# Designing a minibinder against the putative kinase Sps1

The target is the bacterial putative serine/threonine-protein kinase Sps1, possibly a single domain of it: MMNGRCAMVGESLGHYRILEKIGAGGMGVVYRARDERLERDVAIKVLPAGLLSDQDARKRFRKEALALAHLNHPNIATIHDFDTDGAVDFLVLEHVPGATLDRKIAGGPLTEIEAANLGLQLALGLAAAHEHGVVHRDLKPGNLRVTPDGRLRWQAEDSGLRPGHPAAGGCQHRHHGT

The starting design is a 65-residue minibinder: MLEELFKKMSPENQIIFKAIKAIFVGMPIDAERLEEYLKKAAGLIKSDPKAYVKFFEEKLKELEQ

Structure prediction before any mutation:
């Protein structure tokens, strides 16, 4: 990973102290962090430098991110905030313990009962999102986490946020049933 | 055929389908049963997520016998 714009372990972004790197992808590096004001762990996704070119881009991105934060459901990991510290833009996300689904499957296939149970949980989250007019854009095994007690949570920011394209307009909203 | 069904899906539904397919990767069930699972799930995502919930609830009931 090219360095120089990511927060380092032991550093702080705002009132969040970075504890460890827990992932990386096309939209940035993800860390586990401590919210020192609320005294809880969160996940911090540090966005690539230059992704948001100006304050208007940040305002639009913040609006899109916080619209996803209105999803409150056991199977959807919450977006808590979007913030900036100096030149570093970052998302504050609910920390979901455990492993991503792709890591869980790498250890061997799921049993059919496990798969059906996780399928049910995914379906429940999708149903809740559809009731709130949220369209999913990036559901994949790397964006689905399974807690040690078997709860599936997907990371809502991957459903609606698009890197670098002003024309993306935020979440795709599709309404059903009205 | 499942590949043809996938290609006709919207981009949104393709993403959802890939997530569902990943859950079932490598399960010790035959290919025909897996394909039925995936086809039913894919069809229901497009129309009504609650029907999709019902599908998995019924499947769990079958498996818990």
């Amino acid at each position: 990973m090219m360095n120089g714009r990511c927060a380092m372990v032991g550093e702080s972004l705002g009132h969040y102290r970075i504890l460890e790197k827990i992932g990386a992808g096309g939209m940035g590096v993800v860390y586990r962090a401590r919210d020192e004001r609320l005294e809880r762990d969160v996940a911090i996704k540090v966005l690539p430098a230059g992704l948001l070119s100006d304050q208007d881009a940040r305002k639009r991105f913040r609006k899109e991110a916080l619209a996803l934060a209105h999803l409150n459901h056991p199977n959807i990991a919450t977006i808590h905030d979007f913030d900036t510290d100096g030149a570093v833009d970052f998302l504050v996300l609910e920390h979901v313990p455990g492993a991503t689904l792709d890591r869980k499957i790498a250890g061997g296939p799921l049993t059919e009962i496990e798969a059906a149970n996780l399928g049910l949980q995914l379906a429940l989250g999708l149903a809740a999102a559809h009731e709130h007019g949220v369209v999913h854009r990036d559901l994949k095994p790397g964006n689905l986490r399974v807690t040690p007690d078997g709860r599936l949570r997907w990371q809502a920011e991957d459903s609606g946020l698009r890197p670098g394209h002003p024309a993306a307009g935020g979440c795709q909203h599709r309404h059903h049933g009205t | 055929m499942l590949e043809e069904l996938f290609k006709k899906m919207s981009p949104e539904n393709q993403i959802i389908f890939k997530a569902i397919k990943a859950i079932f990767v490598g399960m010790p069930i035959d290919a025909e049963r897996l394909e039925e699972y995936l086809k039913k799930a894919a069809g229901l995502i497009k129309s009504d997520p609650k029907a999709y919930v019902k599908f998995f609830e019924e499947k769990l009931k079958e498996l818990e016998q």

The site centers on a largely nonpolar target helix running from E112 to E131, flanked by the loops around L110 and L139. The binder meets it mainly with its helices 2 and 4. Below, residues numbered above 100 are the target's, and the rest are the binder's. Every structure and binding outcome here is a computational prediction, not a measurement.

Each step mutates the running best, initially the starting design, and is compared with it.

## Helix 2 and the edges of the site

The first step is I23W, replacing an isoleucine that nestles against target A115, L118 and L122. The design ranks far lower and has no reliable pose. An indole is probably too bulky for this hydrophobic recess.

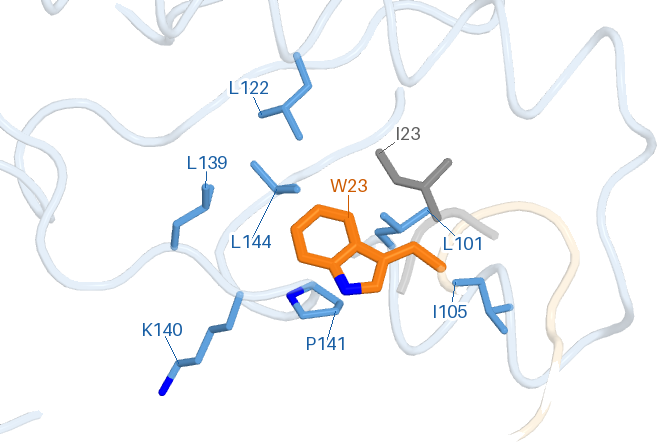
I23W near target L101, I105, L122 and L139, with the old side chain gray, the new one orange and target residues blue. Each close-up shows one of several predicted models, with close polar atoms joined by dashes; the text goes by what most predictions agree on, which may be fewer bonds.

V25W changes a helix 2 valine that makes no consistent contact with the target. It ranks far lower, and its placement becomes uncertain. The contacts don't explain this.

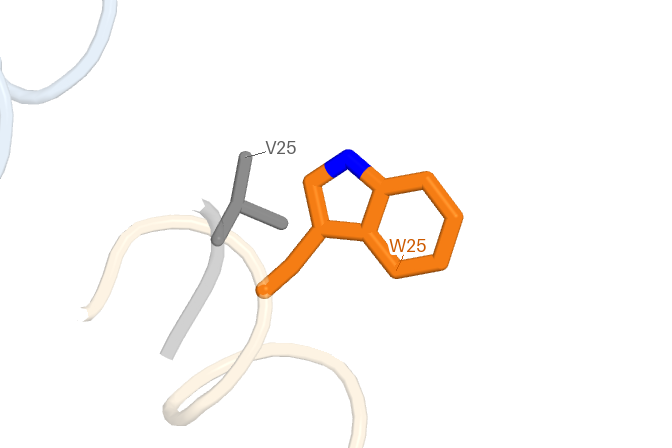
V25W, with no target residue close enough to draw.

Near the end of helix 4, L63V shortens a leucine lying against target E112 and I113. The result is a far lower rank and no dependable pose. Valine has less reach and suits helices less well, and either could matter.

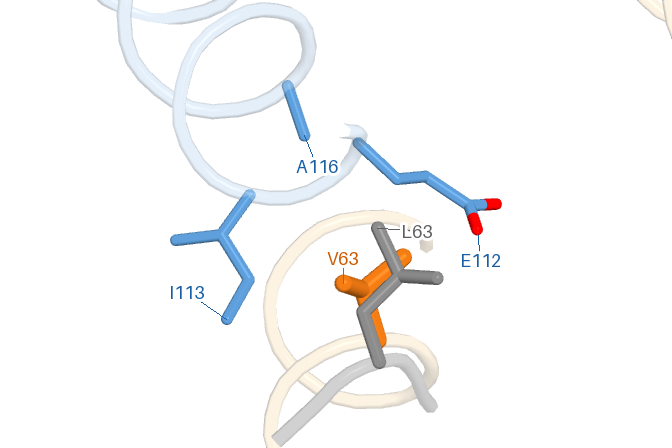
L63V beside target E112, I113 and A116.

The next step combines E12Y and I29M. In helix 2, E12 grazes target H130 and H136, while the loop residue I29 brushes E112. The pair ranks lower, without a settled pose, and the two effects can't be separated.

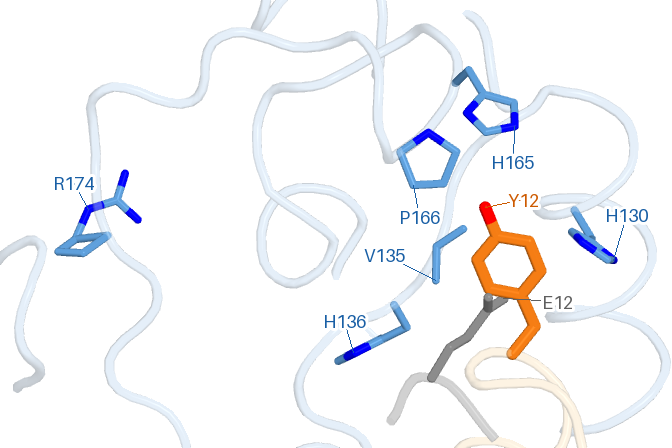
E12Y near target H130, V135 and H136.

R33H replaces the helix 3 arginine that forms a salt bridge with target E112. This ranks lower, and the docking is uncertain. Histidine, shorter and mostly neutral, probably cannot sustain the charge pair.

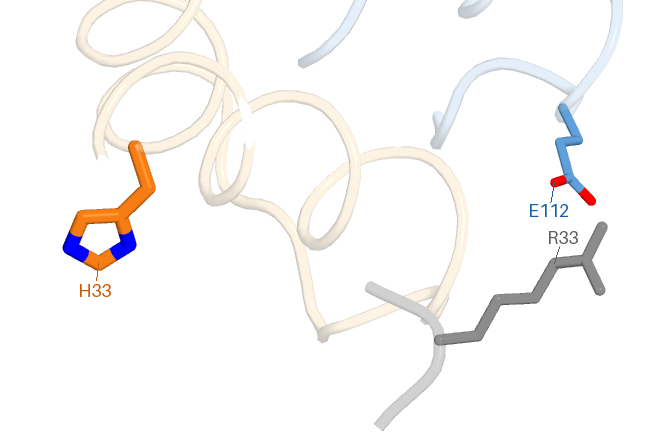
R33H and target E112, with the variant laid onto the earlier design's pose.

## Helix 4 and its neighbors across the target helix

E57W swaps out a helix 4 glutamate that leans on target L120. The variant ranks lower and yields no trustworthy pose. This position may be exposed enough to prefer a flexible polar side chain.

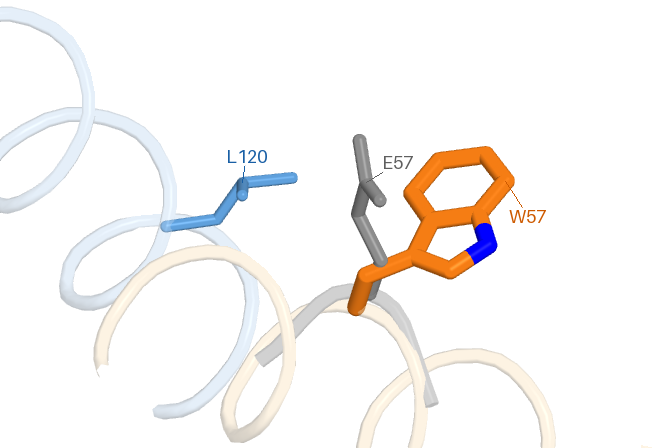
E57W next to target L120.

A19E and V53A come together. A19 in helix 2 touches target L139, and V53 in helix 4 fits against L120, A123 and L124. The design ranks far lower, with no clear pose. A charge beside a leucine could be responsible, as could thinner hydrophobic packing.

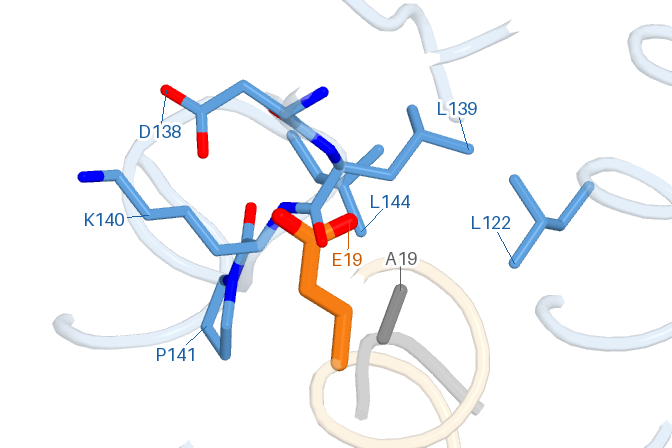
A19E near target L122, L139 and P141, with the variant laid onto the earlier design's pose.

Next come F24L and L60N. F24 in helix 2 contacts target A115, and L60 in helix 4 covers A116, N117 and L120. Together they rank far lower, and the complex is poorly defined. Losing an aromatic ring and putting an amide on a greasy patch are both plausible costs.

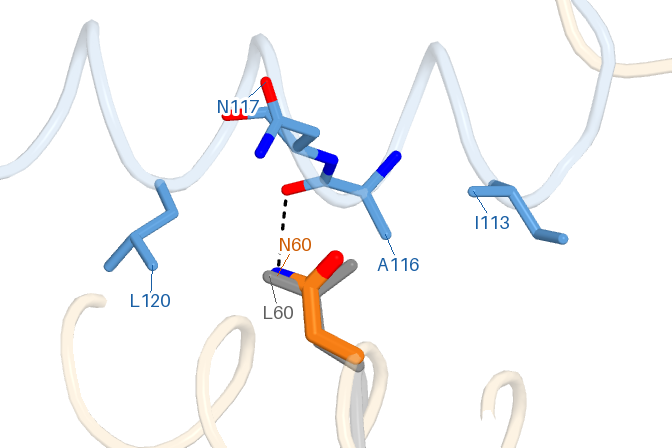
L60N facing target I113, A116, N117 and L120.

A19K is paired with F56M, changing the alanine by target L139 and a helix 4 phenylalanine that lies over A116, G119 and L120. Again the rank is far lower and the pose unreliable. Both charged replacements of A19 have fared badly, suggesting a tight nonpolar spot, though neither is tested alone.

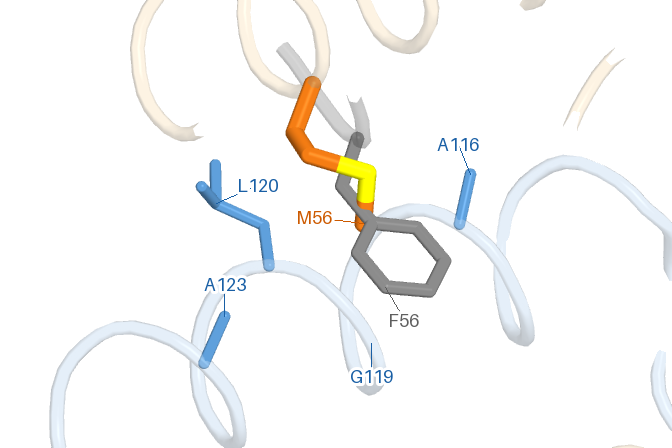
F56M over target A116, G119, L120 and A123.

Y37F and L60F alter the helix 3 tyrosine resting on target E112 and the leucine over A116, N117 and L120. This combination ranks far lower, with no convincing pose. The missing hydroxyl, crowding at position 60, or both may be to blame.

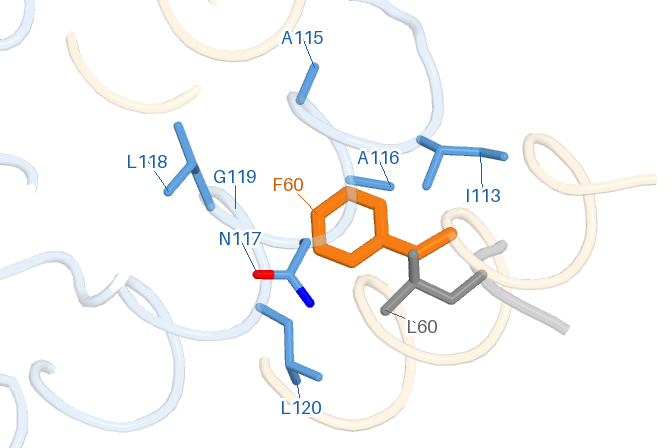
L60F near target A116, N117 and L120, with the variant laid onto the earlier design's pose.

## Around E112 and G119

Y37R changes that same tyrosine beside target E112, this time alone. It ranks lower. The arginine does form a salt bridge with E112, and binder G26 gains a backbone hydrogen bond to L110. Since R33 already offers E112 a positive charge, another may be worth less than the tyrosine ring.

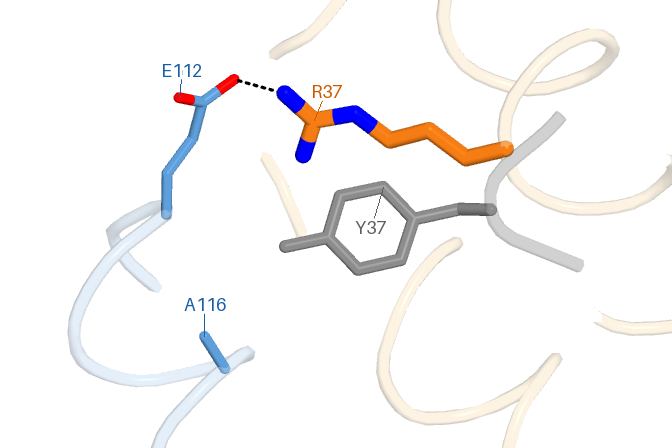
Y37R beside target E112 and A116.

I15Q and I20Y replace helix 2 isoleucines that only skim target L139 and L122, respectively. The design ranks far higher and becomes the running best, so both mutations carry forward.

Q15 makes just glancing contact with L139 and K140. Y20 lies against G119 and L122 and hydrogen-bonds to the backbone of G119 and A123. Glycine leaves the helix backbone accessible, which plausibly suits a ring tipped with a hydroxyl. Y20 has the more extensive new contacts, but no variant separates its contribution from that of Q15.

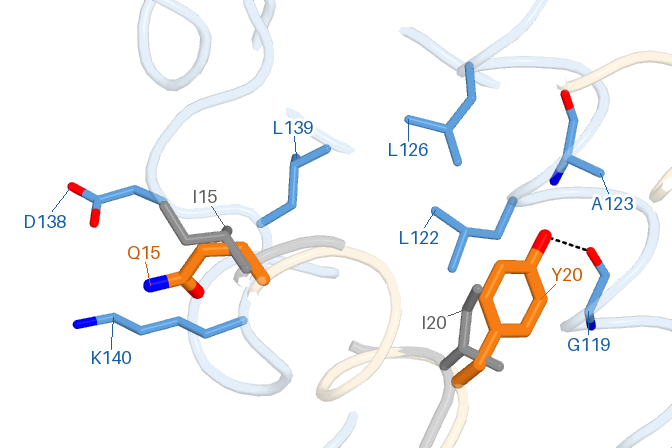
I20Y and I15Q, with target G119, L122, A123, L139 and K140.

F56V trims the phenylalanine spanning target A116, G119 and L120. Against the new running best, it ranks far lower. Valine keeps A116 and L120 but misses G119. Although F24 picks up contact with A115, Y20 loses its hydrogen bond to G119, I23 leaves L101, and P49 leaves L126. The ring probably fills the hollow over the glycine and helps seat the binder.

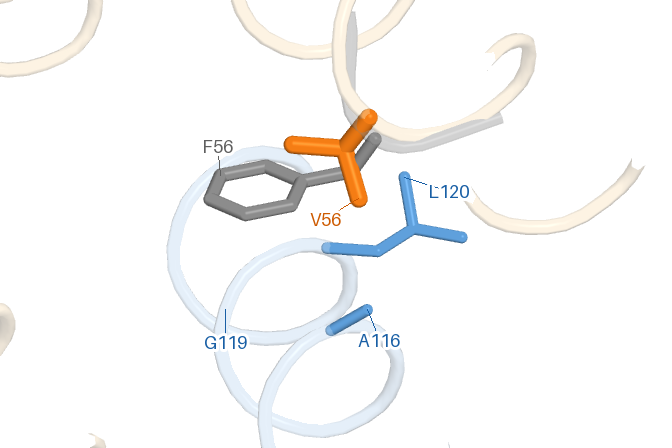
F56V over target A116, G119 and L120.

Y37H replaces the tyrosine, which in the running best both touches and hydrogen-bonds to target E112. A far lower rank follows. Histidine makes no lasting target contact, probably because it is too short. Taken with Y37R, this suggests that both reach and an aromatic ring matter here.

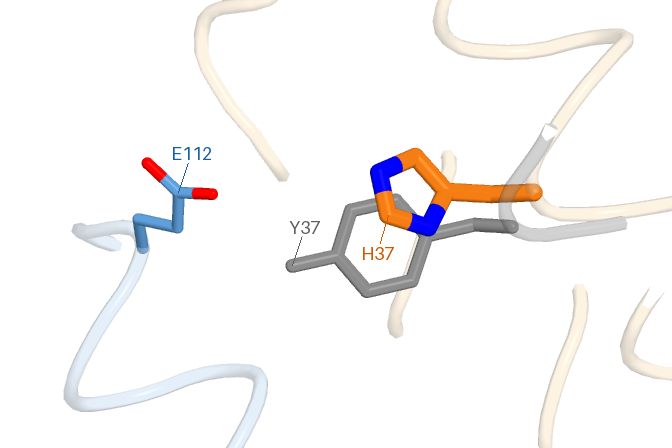
Y37H and target E112.

## The L110 loop, the periphery and the central helix

G26L and I29K are made together. G26, at the end of helix 2, shares a backbone hydrogen bond with target L110, and I29 now sits against E112. The pair ranks far lower.

L26 keeps the hydrogen bond and adds contact with I105 and L110, but K29 does not engage the target, not even the acidic E112. Binder I16 also loses H136, and I23 loses L101. The leucine may nudge helix 2 out of place, or the loss of I29 may be what counts.

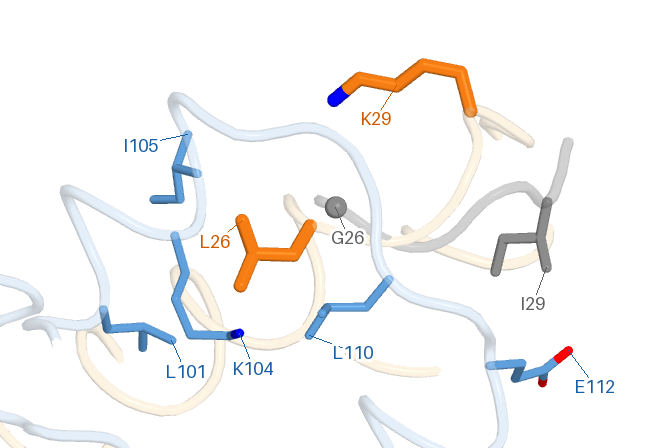
G26L and I29K, with target L101, I105, L110 and E112.

P28R changes a loop proline in contact with target T111. This one ranks higher and is carried forward in the running best. R28 extends along G108 and P109 and hydrogen-bonds to the backbone of I105. Across the site, Q15 gains hydrogen bonds to the backbone of R137, D138 and L139. Arginine is well suited to reaching exposed carbonyls near a helix end, and removing the proline may also let the binder settle differently.

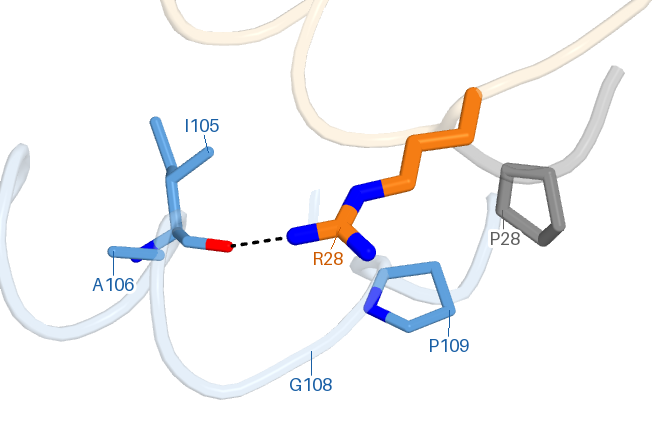
P28R near target I105, A106, G108 and P109, with the old binder laid onto the new pose.

M1G alters the binder's N-terminal residue, which has no stable contact with the target. The rank is essentially unchanged, and the mutation is not kept. Glycine stays clear of the target too. Q15 loses its hydrogen bond to D138 and P49 its contact with L126, apparently at little cost.

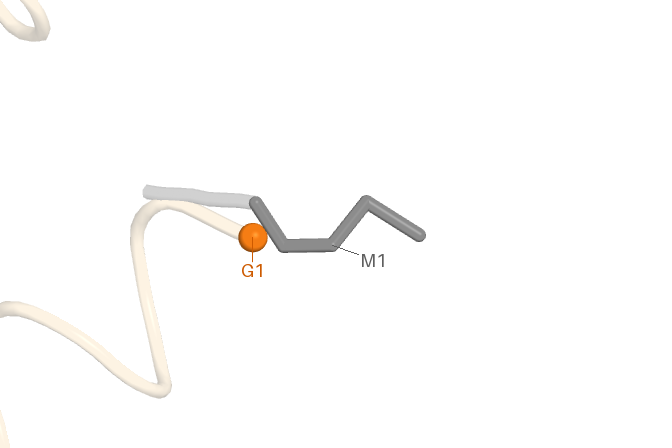
M1G, with no target residue near enough to show.

F56S returns to the phenylalanine over target A116, G119 and L120. It ranks lower. Serine retains only L120, and I16 loses L139, while E12 gains contact with V135 and Q15 with R137. As with valine, the hollow over G119 is probably left unfilled. The contacts don't explain why serine costs less than valine.

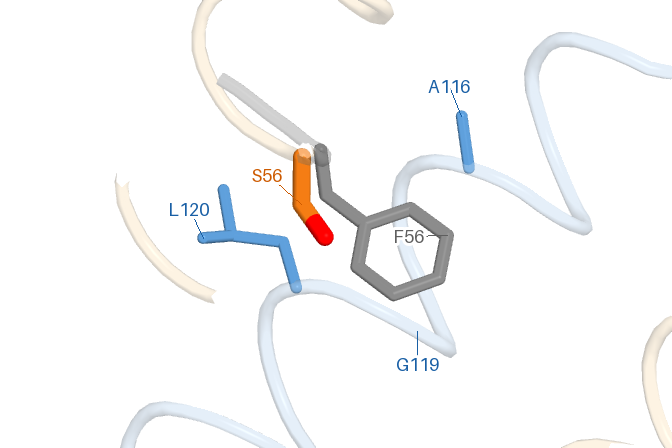
F56S over target A116, G119 and L120.

## What the target wants

The best design overall carries I15Q, I20Y and P28R. It ranks far higher than the start, and its interface is predicted with confidence.

Its sequence is: MLEELFKKMSPENQQIFKAYKAIFVGMRIDAERLEEYLKKAAGLIKSDPKAYVKFFEEKLKELEQ

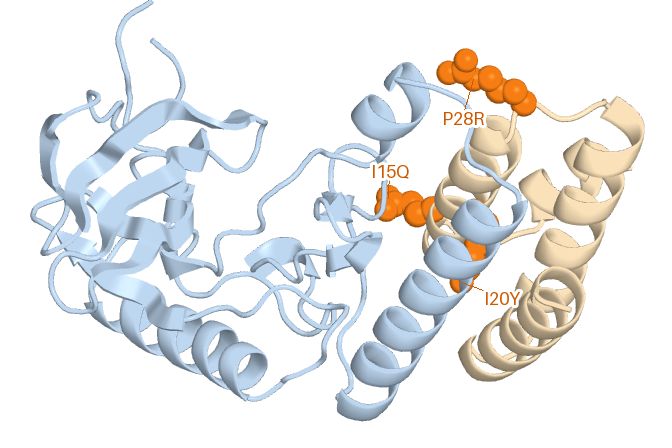
The final complex, with the target pale blue, the binder pale orange and the side chains that differ from the start as orange spheres.

The predictions favor a closely fitted hydrophobic core on the target helix. Binder F56 supplies an aromatic ring over G119, and I23 a medium aliphatic side chain by L101, A115 and L118. L63 needs its full length beside I113. Small A19 and nonpolar V53 and L60 also look worth keeping, though they were changed only alongside other mutations.

Around that core, the predictions favor polar groups that reach the target's backbone: tyrosine at 20 for G119 and A123, glutamine at 15 for R137 through L139, and arginine at 28 for I105. Target E112 is best served by the existing pair, R33 for charge and Y37 for a ring and a hydrogen bond.

The modelled results argue against tryptophan at 23, 25 or 57, smaller residues at 56 or 63, histidine at 33 or 37, arginine at 37 and, less certainly, charge at 19. A new salt bridge or added packing is not enough in itself, so each mutation should also be judged by the contacts it gives up.